User: How does this 66-residue minibinder sit on its target, a core-binding (CB) domain-containing protein from Oxalobacteraceae?

Target: MASFRKHKSGWRVEIFVQGTRESGVFSTKAEASSWAAERESQLRRSDASGIVLEKTCPQAFERYRDEVSVHKKGARWETIRLAAIASHLVAGKKLGEYLIAEVTPDILGQWRDMRLKTVLGSTVNRDLNLISHVFTTARREWKWAAKSPTADVRRPKDPPPRDRLISQEEIDRICLALGYDGQFTPDVA

Starting binder: SEFEEFNREFLDFYDELEYLLDAVDDAEFETNEEAKEVIKEEFEEFKEEFIKKVEKFKEYKRREAQ

Reply: Two binder helices span the target, from Trp77 and nearby arginines to a hydrophobic patch around Ile166, Ile174 and Phe184. All structures and binding changes here are computed, not measured in a lab.

User: Binder Phe10 touches target Ile166, Ile171 and Phe184, Glu16 pairs with target Arg126, and Phe57 meets target Phe184 and Pro186. Is F10Q/E16V/F57M predicted to impair binding?

Reply: Yes, severely. The mutant has no reliable pose, but losing two rings from the hydrophobic patch and a salt bridge could explain it.

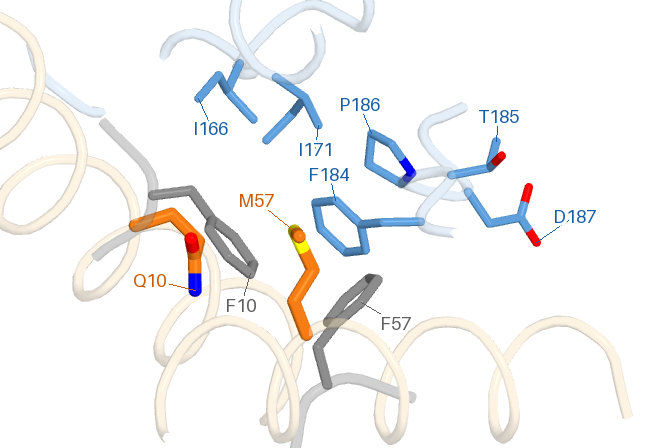
F10Q and F57M overlaid on the starting pose near target Ile166 and Phe184, with old side chains gray, new ones orange and target residues blue. Here and below, any dashes link polar atoms that lie close in one sampled model; the text follows the consensus of the predictions, so the two can differ.

User: Binder Asp15 pairs with target Arg162, Tyr19 touches target Trp77 and hydrogen-bonds to Asp127, and Lys47 bonds to target Leu178's backbone. Would D15E/Y19Q/K47Q tighten or loosen the modelled grip?

Reply: Loosen it greatly. The new contacts are uncertain, though glutamine probably cannot replace tyrosine's broad packing surface.

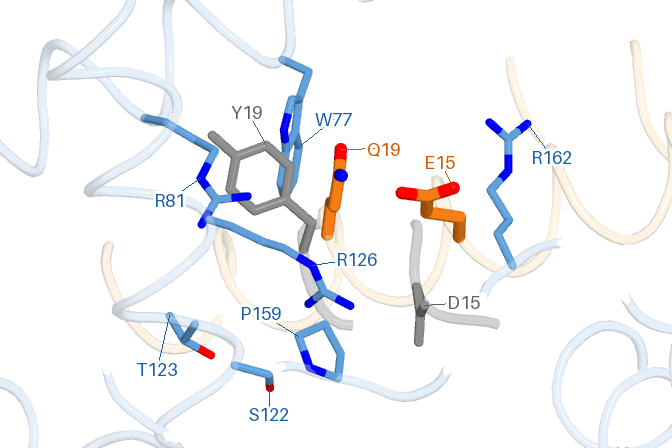
D15E and Y19Q near target Arg162 and Trp77.

User: Binder Asn7 hydrogen-bonds to the target backbone at Arg164 and Ile166. Is N7L/Y19S, which also removes that tyrosine, predicted stronger, weaker or unchanged?

Reply: Much weaker, with no dependable placement. Leucine's side chain cannot make those bonds and serine is small, so either swap may hurt.

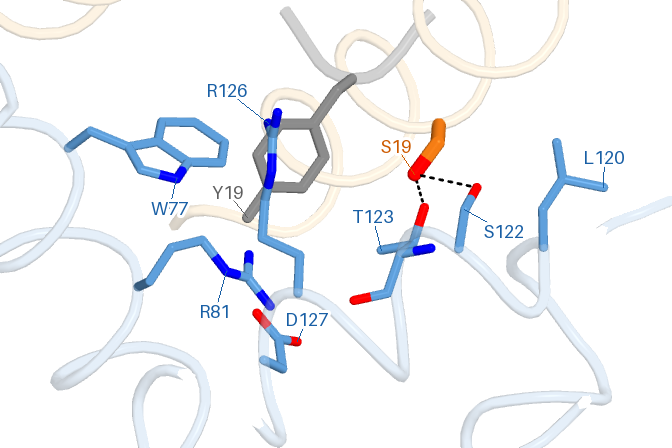
Y19S near target Trp77 and Asp127.

User: Binder Glu16 pairs with target Arg126, Leu20 rests on target Trp77, and Lys61 grazes target Asp187. Is E16F/L20M/K61V computed to bind tighter or looser?

Reply: Looser. The lost salt bridge may contribute, but the pose is too uncertain to tell.

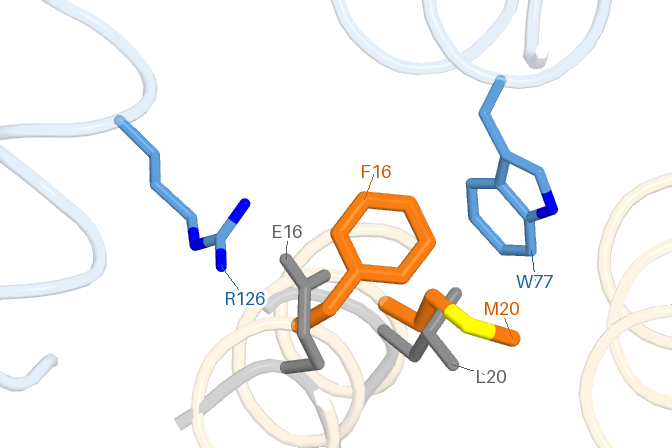
E16F and L20M near target Arg126 and Trp77.

User: Binder Phe10, Val54 and Phe57 all touch target Phe184. Which way does F10M/V54F/F57V move predicted binding?

Reply: Downward. No clear pose emerges. All three stay hydrophobic, which suggests that shape matters here too.

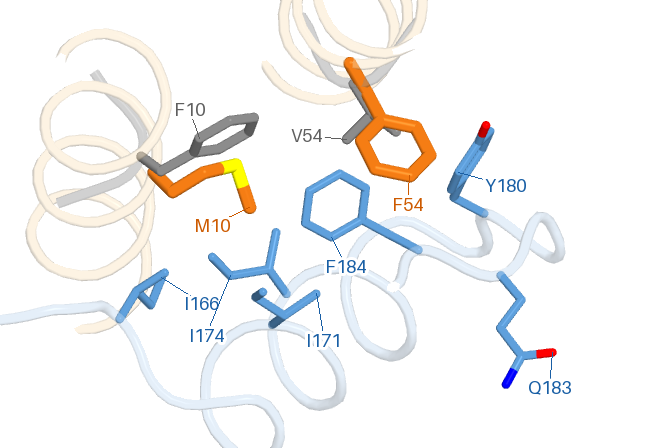
F10M and V54F near target Ile171 and Phe184.

User: Is D15W/K47H expected to impair binding, given the binder's salt bridge to target Arg162 and hydrogen bond to target Leu178 at those positions?

Reply: No, predicted binding stays about level, so the start remains the current lead. Binder Trp15 lies against target Pro159 and Pro161, and His47 still touches target Leu178. New packing may offset the lost polar links, including binder Asp22's salt bridges.

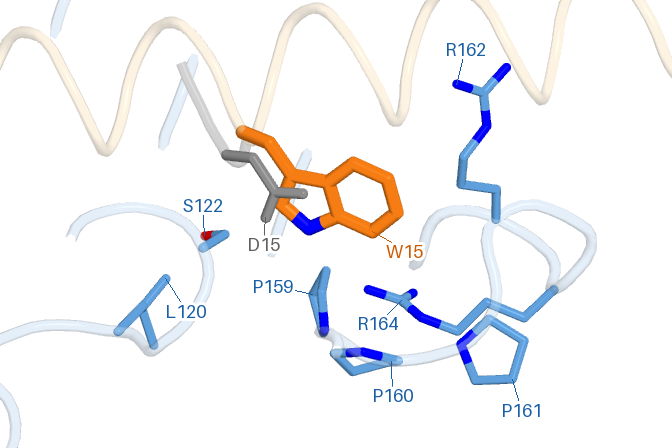
D15W near target Pro159, Pro161 and Arg162.

User: Binder Phe10 sits in the hydrophobic patch, and Tyr14 touches target Glu170, Arg173 and Ile174. Would F10Y/Y14V tighten or loosen the predicted grip?

Reply: Loosen it. With the pose unresolved, I can only infer a cost from burying a hydroxyl at position 10 or shrinking position 14.

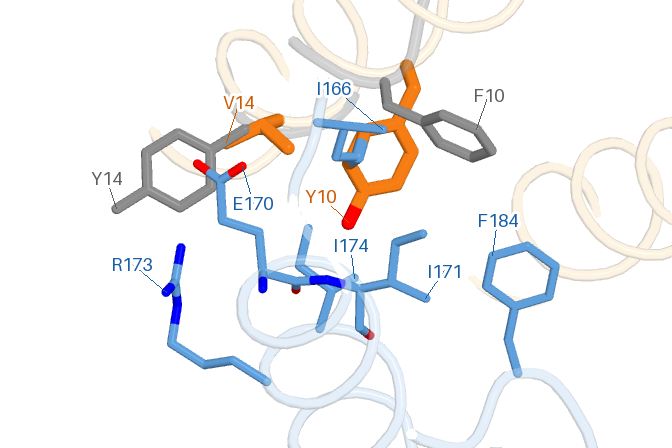
F10Y and Y14V near target Ile166 and Ile174.

User: Binder Arg8 touches target Arg162, Asp22 pairs with target Arg81 and Arg115, and Glu41 with target Arg76. Does the prediction class R8P/D22N/E41Q as stronger, weaker or unchanged?

Reply: Far weaker, without a trustworthy pose. Proline may disrupt the binder's first helix, while the amides give up charges that suit arginine.

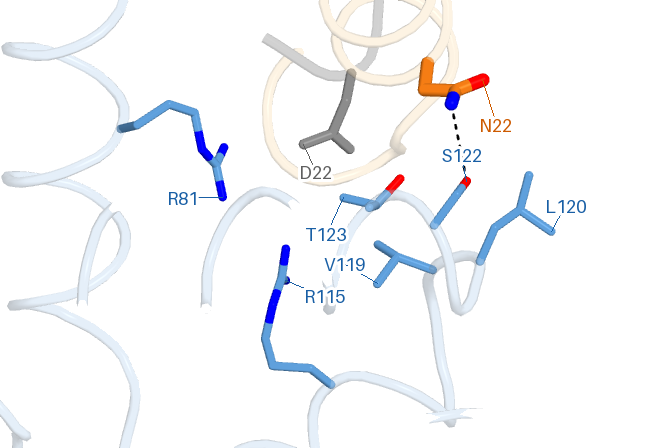
D22N near target Arg81 and Arg115.

User: Binder Tyr19 and Asp22 both contact target Arg81 and Thr123. Is Y19Q/D22Q modelled as tighter or looser than the current lead?

Reply: Looser, and its contacts are unclear. Every mutant lacking Tyr19 so far suffers, suggesting that the ring matters, though none changes it alone.

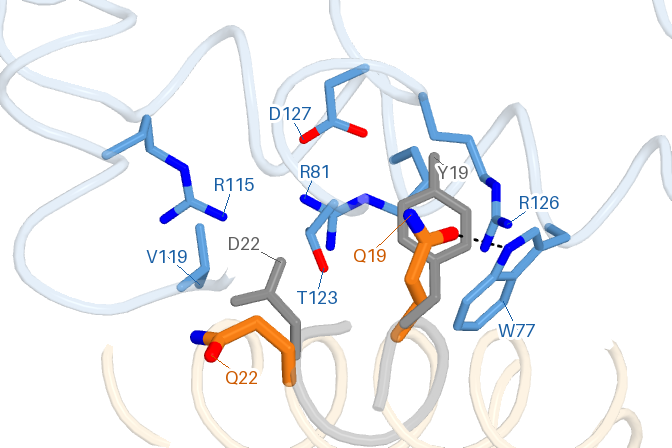
Y19Q and D22Q near target Arg81 and Thr123.

User: Binder Leu17 touches target Arg173, Ile174 and Ala177, Lys61 grazes target Asp187, and Glu64 has no steady partner. Where does L17V/K61R/E64L take predicted binding?

Reply: Upward, making this the current lead. Binder Val17 meets target Ile174 and Leu178, Arg61 hydrogen-bonds to target Thr185's backbone, and Leu64 brushes target Val188. Binder Leu21 and Phe43 also reach target Ala177. Smaller valine may let the helices settle closer, and arginine's reach may help.

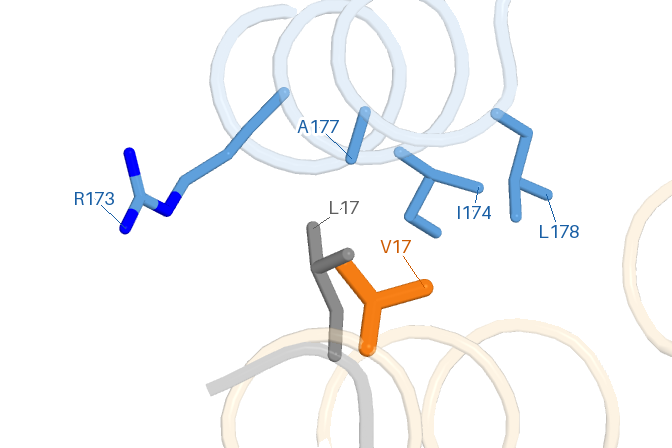
L17V near target Ile174 and Leu178.

User: In that lead, binder Tyr14 lies against target Glu170, Arg173 and Ile174, while Glu18 touches target Leu120 and pairs with Arg173. Is Y14H/E18M predicted to impair binding?

Reply: No, it improves predicted binding and is carried forward. Binder His14 keeps target Glu170 and Ile174, and Met18 keeps target Leu120. Methionine plausibly suits that leucine better, but salt bridges to target Arg173 and Arg126 disappear, so the contacts don't fully explain the gain.

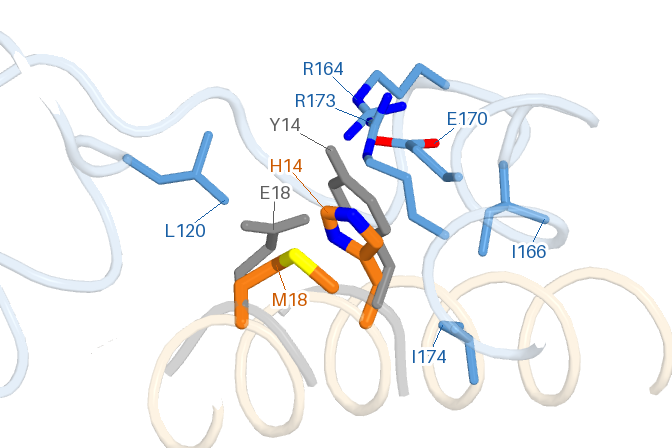
Y14H and E18M near target Glu170, Ile174 and Leu120.

User: Binder Asp26 now touches target Ala84 and hydrogen-bonds to Ser87, Glu37 has no steady partner, and Phe46 skims target Leu178. Is D26E/E37A/F46T predicted stronger, weaker or unchanged?

Reply: Stronger, and it becomes the current lead. Binder Glu26 forms salt bridges with target Arg81 and Arg115 and hydrogen-bonds to His88, while Thr46 rests against target Leu178. Binder His14 now bonds to target Arg173, and Glu16 regains target Arg126. Glutamate's extra length probably helps it reach the arginines, though no swap is isolated.

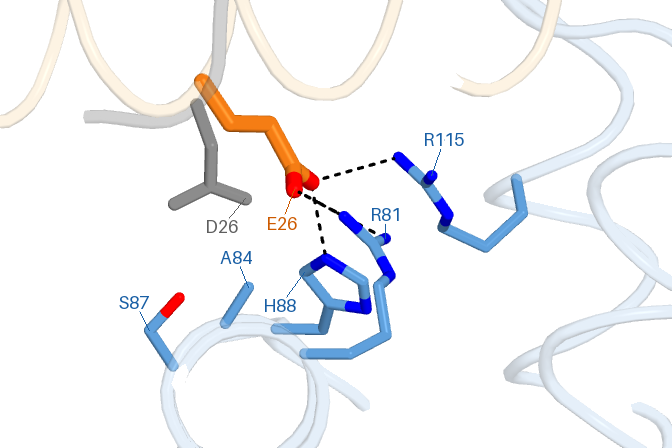
D26E near target Arg81, His88 and Arg115.

User: Binder His14 has that bond to target Arg173, Glu44 lacks a steady contact, and Ile51 touches target Tyr180. Is H14F/E44A/I51V expected to bind tighter or looser?

Reply: Much looser. Binder Phe14 meets target Ile166, Glu170 and Ile174 but cannot form the hydrogen bond, a possible cause. Binder Val51 still touches target Tyr180, while Tyr19 loses target Trp77.

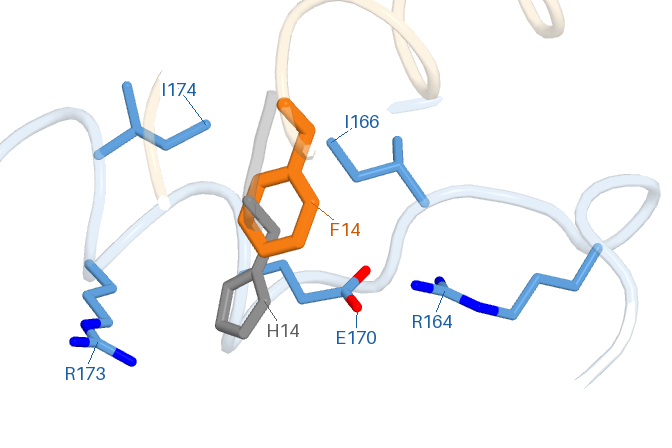
H14F near target Glu170 and Arg173.

User: Binder Ile39 rests on target Ile80, and Ile51 on target Tyr180. In which direction does I39V/I51V shift computed binding?

Reply: Sharply downward. Binder Val39 only grazes target Trp77, and Val51 has no lasting contact. Valine may be too short, although it reaches target Tyr180 in the previous mutant.

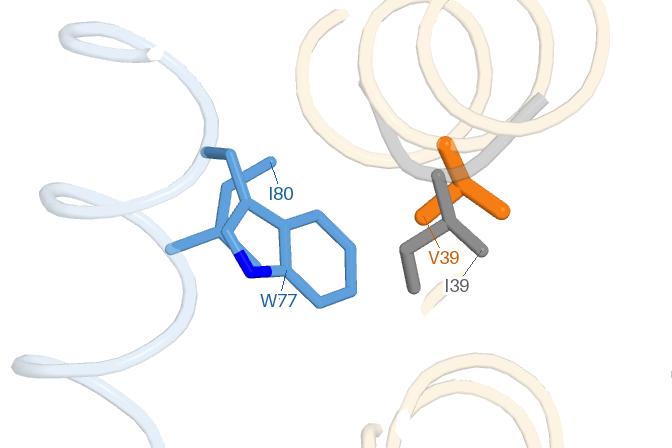
I39V near target Trp77 and Ile80.

User: Binder His14 bonds to target Arg173, and Met18 touches target Leu120 and Arg173. Is H14F/M18E predicted to impair binding?

Reply: Yes, heavily, leaving no credible pose. Both Phe14 mutants fare badly, hinting that a polar ring suits this partly charged site, but both carry other swaps.

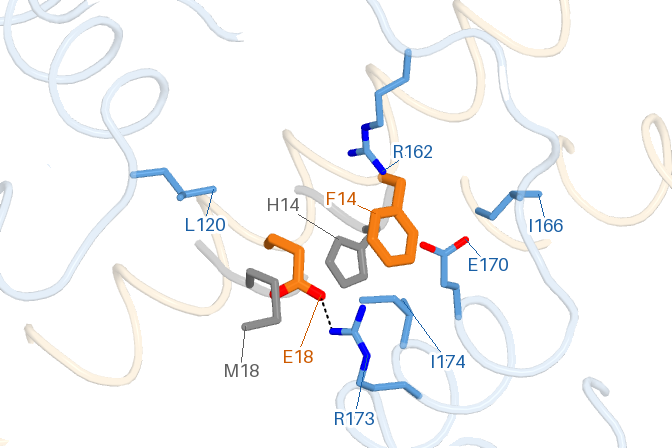
H14F and M18E near target Leu120 and Arg173.

User: Which design comes out best, and what does this target want?

Reply: The one combining L17V/K61R/E64L, Y14H/E18M and D26E/E37A/F46T. It is predicted to bind far better than the start, with a confidently modelled interface.

Final binder: SEFEEFNREFLDFHDEVMYLLDAVDEAEFETNEEAKAVIKEEFEETKEEFIKKVEKFKEYRRRLAQ

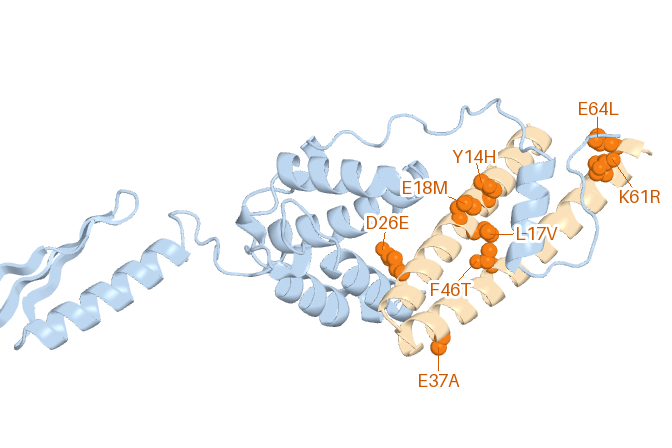
The final complex, with the target pale blue, the binder pale orange and changed side chains as orange spheres.

The predictions favor binder Phe10 and Phe57 against target Phe184, Tyr19 between target Trp77 and Asp127, and Asn7 bonding to the target backbone. They favor acids at binder positions 16, 26 and 41, facing target arginines. Elsewhere on the binder, they prefer a polar ring at 14, methionine at 18, compact side chains at 17 and 46, and arginine at 61.

Since the swaps come in groups, each preference is an inference. With that caveat, the predictions argue against replacing the binder's rings at 10, 19 and 57, neutralizing its arginine-facing acids at 16, 22 and 41, putting phenylalanine at 14 or proline in its first helix, and shortening Ile39 and Ile51 together.